# Side-chain changes in a nanobody against a Bacteroidota acylphosphatase

The target is an acylphosphatase from Bacteroidota: MPIAFEITIKGKVQGVFYRASTRDKATELGISGWCMNLDNGDVLIHAEGERVDLNALLLWCKVGPPKAKVDQVLHRETELKNYSGFRIRRA

The starting binder is a nanobody, numbered sequentially along its chain: EVQLVESGGRLVRTGGSLRLSCAASGFTSSLKTMGWFRQAPGKEREVVAAISVRDDLPWHADFVKGRFTISRDNAKNTVYLQMNSLKPEDTAVYYCAAGEAGFSLSRLKYWGQGTQVTVSS

All structures and effects on binding here are computed by a structure prediction model, not measured.

## 1. L57I and W59V

Two changes fall in the binder's CDR2 loop, where L57 rests against target W60 and W59 covers target V52, N55 and A56. Together they are expected to hurt. The variant has no reliable placement on the target. Shorter, beta-branched side chains may fail to reach this largely nonpolar surface, though neither change is tested alone.

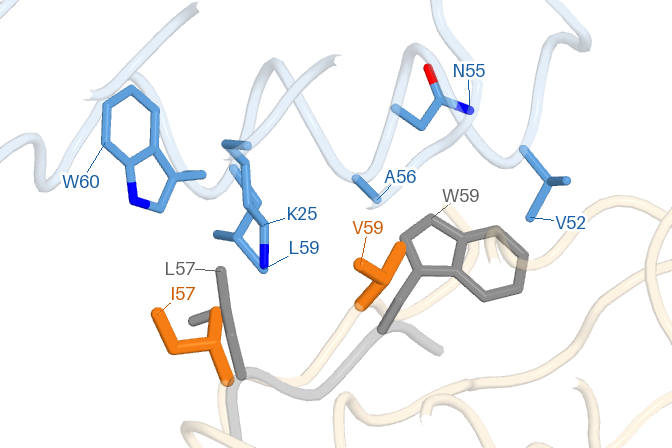
L57I and W59V near target V52, A56 and W60, with old side chains gray, new ones orange and target residues blue. Only one of the repeated predictions is pictured each time, with dashes for its possible hydrogen bonds; the description keeps to bonds found in a majority of the models.

## 2. R54H

Binder R54, also in CDR2, forms a salt bridge with target E28 while lying near the positive charge of target K25. Histidine here is predicted to diminish binding. The pose becomes uncertain, plausibly because a shorter, mostly neutral side chain cannot sustain the salt bridge.

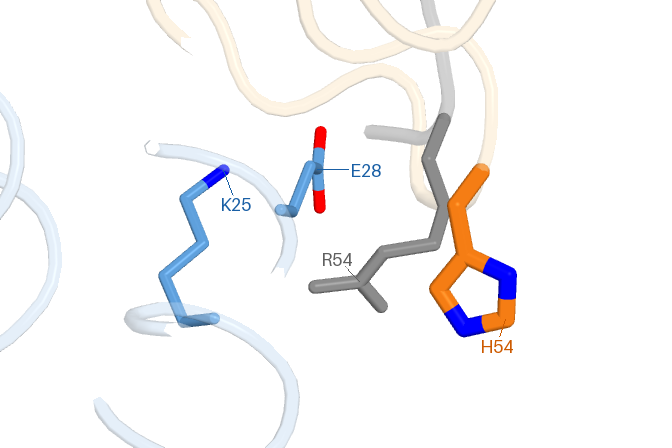
R54H beside target K25 and E28.

## 3. R54Y

Tyrosine now replaces the same arginine, the partner of target E28. This change is predicted to destabilize the complex severely. No dependable pose emerges, which suggests that an aromatic ring and a hydroxyl are poor substitutes for the charge.

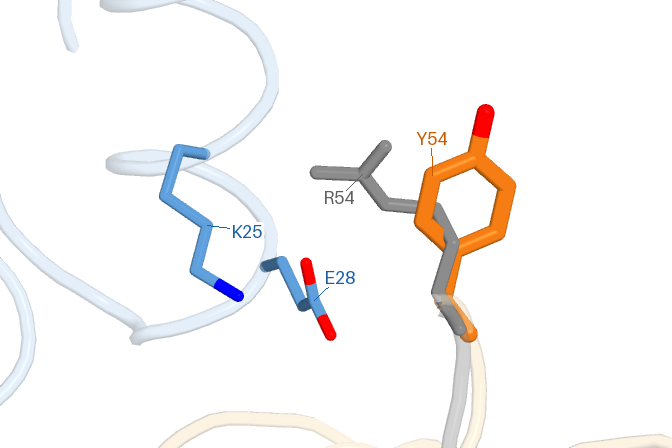
R54Y beside target K25 and E28.

## 4. S104K

In the binder's CDR3 loop, S104 sits against target E50. A lysine here is expected to hurt badly, so the starting design remains the incumbent. The model cannot place the variant with confidence. Although lysine could pair with a glutamate, there may be too little room for it.

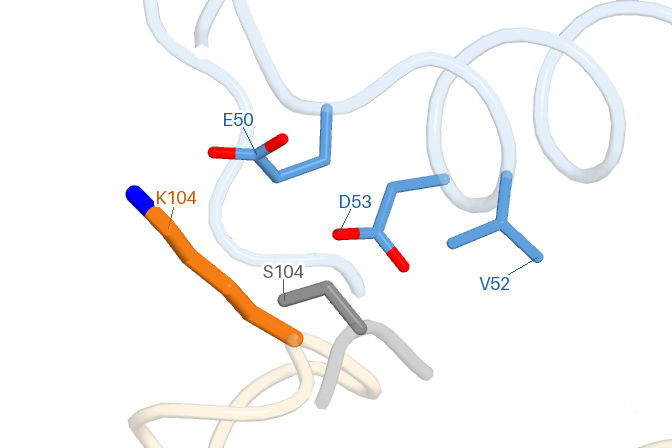
S104K overlaid on the earlier design's pose, with target E50, V52 and D53.

## 5. L57F

Binder L57, which contacts target W60, becomes phenylalanine. The change is predicted to boost binding greatly, and this variant becomes the incumbent.

F57 reaches both L59 and W60 on the target, probably because a broad ring covers more of this hydrophobic patch than leucine does. Elsewhere, binder R54 settles against target E28, and binder S104 gains a backbone hydrogen bond to target D53. The price is the contact of binder F103 with target V52, along with the hydrogen bond and packing between binder R107 and target G30.

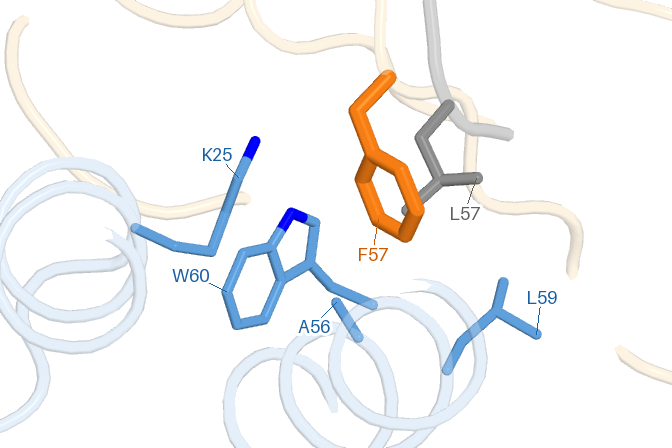
L57F with target K25, A56, L59 and W60.

## 6. R54E

This step reverses the charge of binder R54, which leans on and pairs with target E28, close to target K25. Relative to the new incumbent, it is predicted to destabilize the complex. E54 only grazes target E28. Any attraction to the nearby lysine apparently fails to repay the lost salt bridge.

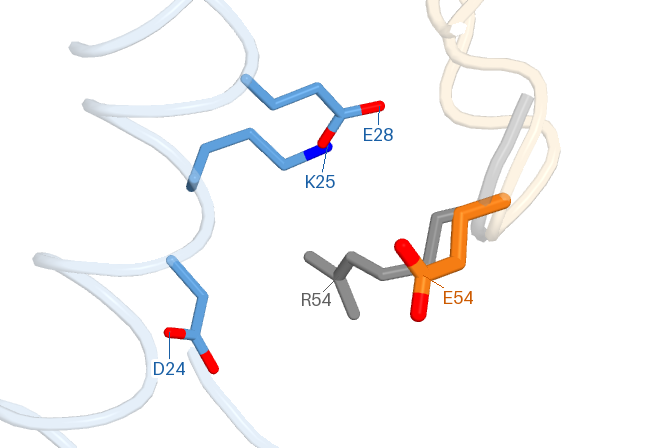
R54E with target D24, K25 and E28.

## 7. W59S and R107Y

Binder W59 lies over target V52 and A56, while binder R107 just brushes target G30 and D53. Changing them to serine and tyrosine is predicted to diminish binding sharply. The complex has no trustworthy pose. Losing the large indole ring is a likely cause, but the tyrosine may contribute.

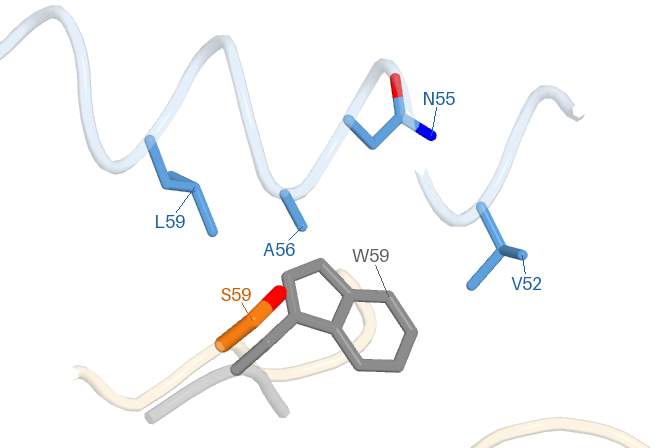
W59S with target V52, N55, A56 and L59.

## 8. G102I

Binder G102, whose backbone hydrogen-bonds to the backbone of target E28, becomes isoleucine. This is expected to hurt a great deal. The binder's placement is no longer clear. A bond between backbones requires close approach, which glycine allows and a branched side chain probably obstructs.

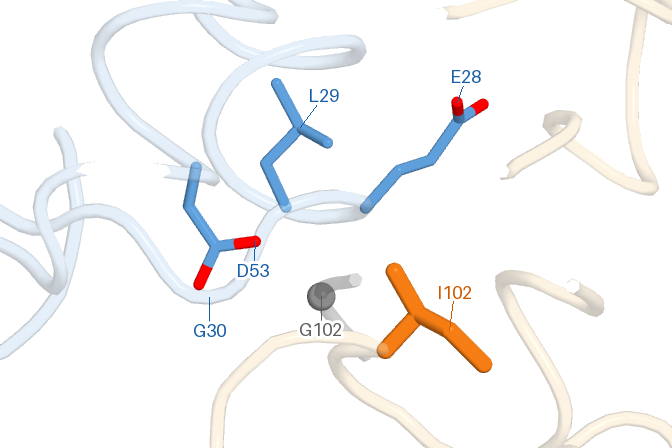
G102I overlaid on the earlier design's pose, with target E28, L29, G30 and D53.

## 9. W59G

Here binder W59 loses the entire side chain that covers target V52 and A56. The change is predicted to destabilize the complex greatly. G59 hardly reaches either residue, and binder S104 loses its backbone hydrogen bond to target D53, although binder F57 picks up target V63. This single change supports the inference that the tryptophan's nonpolar bulk matters.

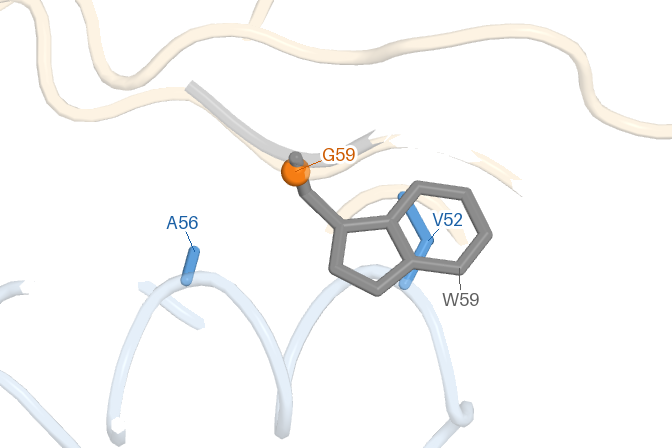
W59G with target V52 and A56, the old binder overlaid on the new pose.

## 10. P58N and S104F

Binder P58 makes glancing contact with target L59. Binder S104 meets target E50 and hydrogen-bonds to target D53 through both backbone and side chain. Asparagine and phenylalanine in their places are predicted to diminish binding substantially.

F104 lies against target E50 and V52 but makes neither hydrogen bond, and N58 has no consistent partner. Binder F57 gains target A56, while binder R54 packs less closely with target E28. The missing hydrogen bonds are a plausible cause, though the proline's role cannot be separated.

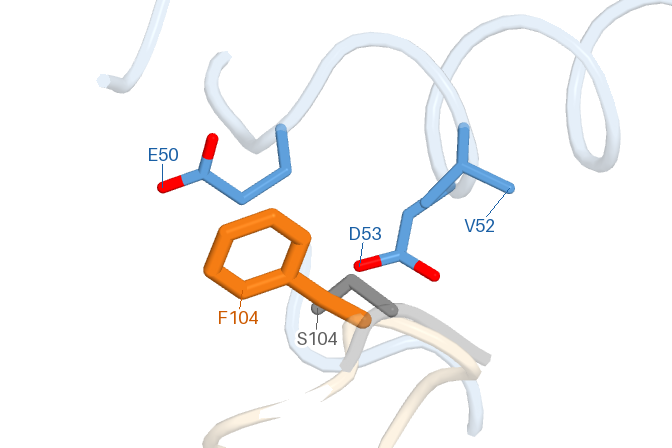
S104F with target E50, V52 and D53.

## 11. T33R and R54S

Binder T33 in CDR1, which skims target E28, becomes arginine, while binder R54, salt-bridged to that glutamate, becomes serine. The pair is expected to hurt severely.

R33 contacts target L29, and S54 hydrogen-bonds to target E28. Binder F103 loses target L29 and A56, and binder S104 loses its backbone bond to target D53, although binder F57 and R107 gain contacts. The new arginine may displace F103 without restoring the salt bridge.

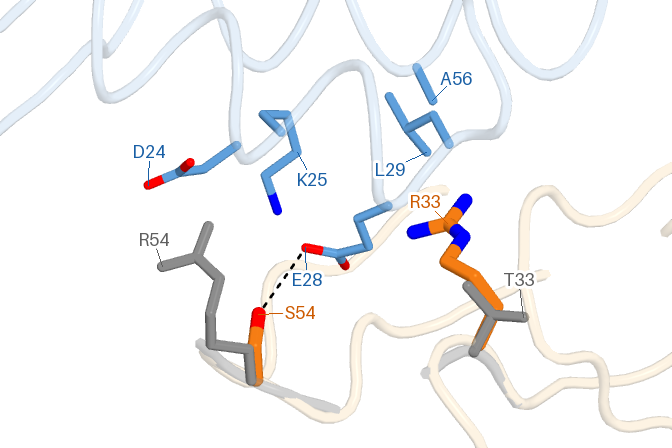
T33R and R54S with target K25, E28, L29 and A56.

## 12. S52R and F103L

In the incumbent, binder S52 hydrogen-bonds to target K25. Binder F103 nestles against target L29 and A56 and makes a backbone hydrogen bond to target D53. Arginine and leucine at these positions are predicted to destabilize the complex markedly. With no reliable pose, crowding by the arginine and loss of the ring both remain possible explanations.

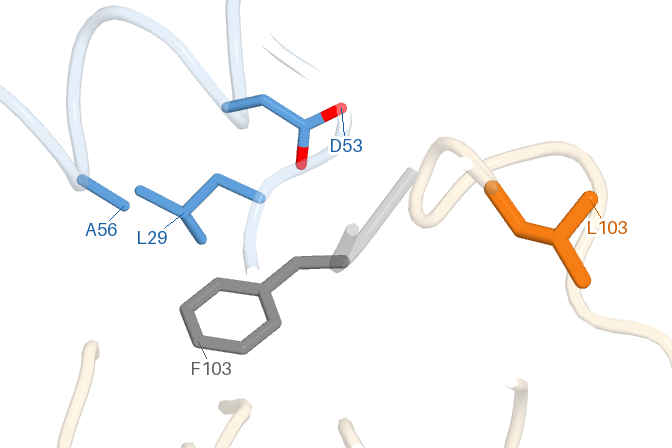
F103L overlaid on the earlier design's pose, with target L29, D53 and A56.

## 13. R54Y

Tyrosine again replaces the binder arginine paired with target E28, this time with F57 present. It is predicted to diminish binding steeply, as in step 3. Now the variant can be placed, and Y54 scarcely meets target E28. Binder R107 regains target G30, which seems too little to offset the salt bridge.

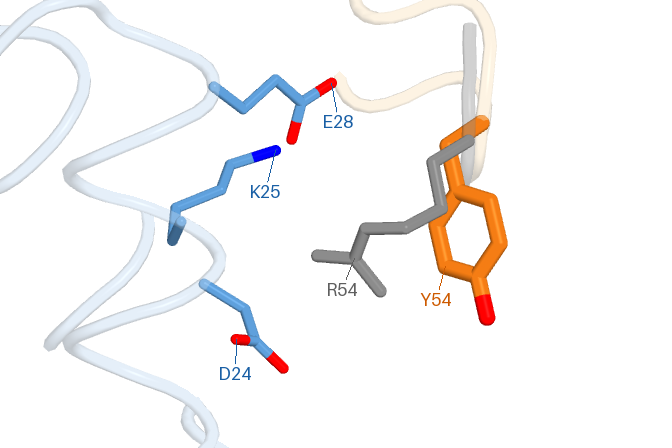
R54Y with target D24, K25 and E28.

## 14. G102K and R107Q

Lysine replaces binder G102, the backbone partner of target E28, and glutamine replaces binder R107, lightly in touch with target G30 and D53. These changes are expected to hurt considerably. The pose is unresolved. Step 8 makes crowding at position 102 the likelier cause, without clearing the glutamine.

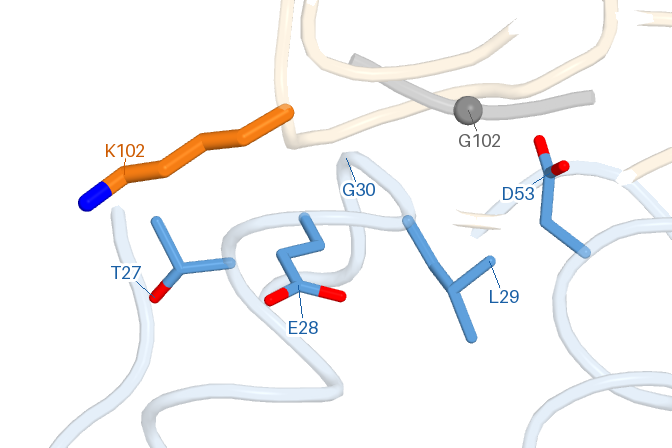
G102K overlaid on the earlier design's pose, with target T27, E28, L29, G30 and D53.

## 15. L108M

Binder L108, a CDR3 residue with no persistent target contact, becomes methionine. The change is predicted to stabilize the complex and joins L57F in the incumbent. M108 has no regular partner either, but binder framework residue V47 now meets target V52, and binder F57 extends to target A56. The effect may be indirect, perhaps a small shift in how the loop sits.

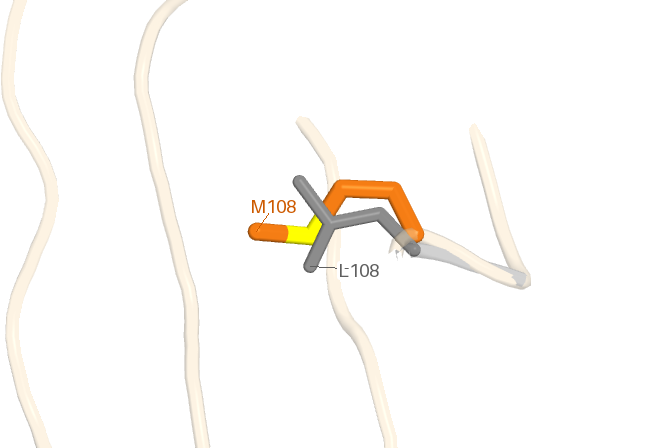
L108M, with no target residue near enough to draw.

## 16. D55S

Binder D55 forms a salt bridge with target K25 and lies near the like charge of target E28. Serine in its place is expected to hurt. S55 hydrogen-bonds to both residues and binder S52 moves against target E28, yet the salt bridge from binder R54 to E28 also disappears. Neutral hydrogen bonds seem a poor exchange for two charge pairs.

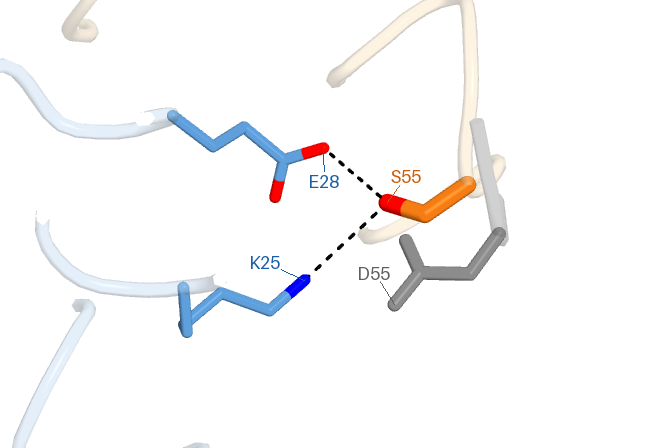
D55S with target K25 and E28.

## 17. F103Q

Glutamine replaces binder F103, which contacts target L29 and A56 and bonds through its backbone to target D53. This is predicted to diminish binding.

Q103 only brushes target E28 and L29, and the interface rearranges. Binder F57, G102 and L105 gain contacts with target V63, T27 and L29, respectively, but both contacts gained in step 15 vanish, as does that of binder S104 with target E50. A polar amide probably suits this nonpolar spot less well than a ring.

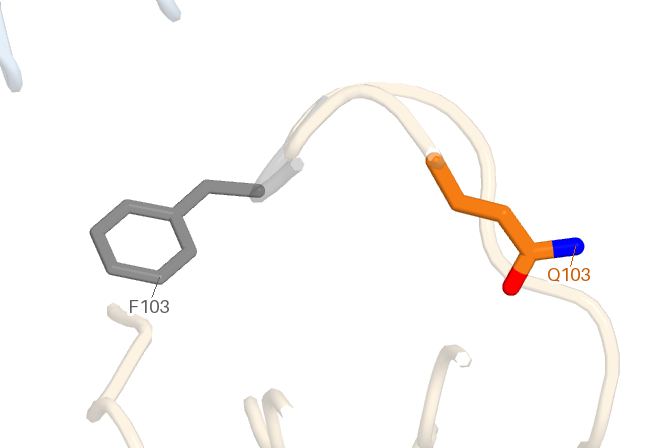
F103Q with the old binder overlaid on the new pose and no target residue near enough to draw.

## 18. D56G and P58A

These changes flank binder F57: D56 has no lasting target contact, and P58 lightly touches target L59. Together they are expected to help, and both enter the incumbent. G56 still lacks a partner and A58 still only grazes target L59, so these contacts do not explain the gain. A more flexible loop might seat F57 better, but neither change can be credited alone.

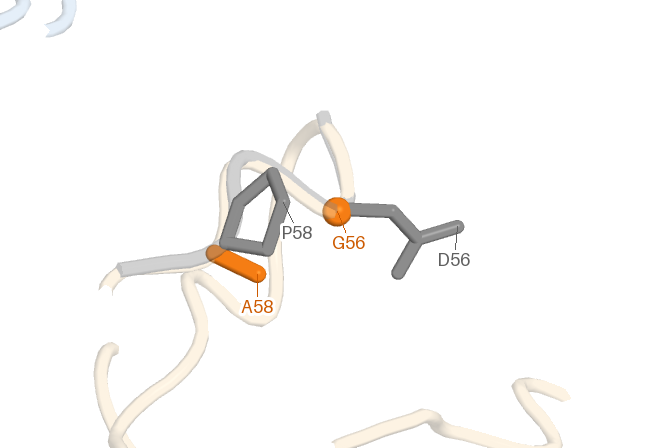
D56G and P58A, with no target residue near enough to draw.

## The best design and what the target wants

The best design carries D56G, L57F, P58A and L108M, and is predicted to bind far better than the start: EVQLVESGGRLVRTGGSLRLSCAASGFTSSLKTMGWFRQAPGKEREVVAAISVRDGFAWHADFVKGRFTISRDNAKNTVYLQMNSLKPEDTAVYYCAAGEAGFSLSRMKYWGQGTQVTVSS

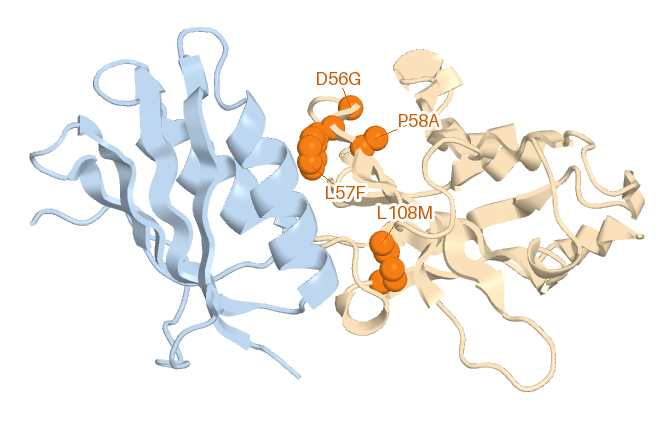
The whole final complex, with the target pale blue, the binder pale orange and side chains that differ from the start as orange spheres.

The predictions favor aromatic side chains over the target's nonpolar helical surface. Binder F57, the source of the largest predicted gain, ends up against target K25, A56, L59 and W60. Binder W59 covers target V52 and A56, and binder F103 covers target L29 and A56. Every variant with a smaller or more polar residue at binder position 59 or 103 fares worse.

They also favor complementary charges, with binder R54 facing target E28 and binder D55 facing target K25, even though each has a like charge nearby. Small residues are preferred where the chains hydrogen-bond closely: binder G102 at the backbone of target E28, and binder S104 at target D53. Outside the main contacts, binder M108 and the G56 and A58 pair are favored, possibly for their effects on loop shape.

On these predictions, a binder should avoid neutralizing or reversing the charges at its positions 54 and 55, adding bulk at 102 or 104, and giving up its aromatic rings at 57, 59 and 103.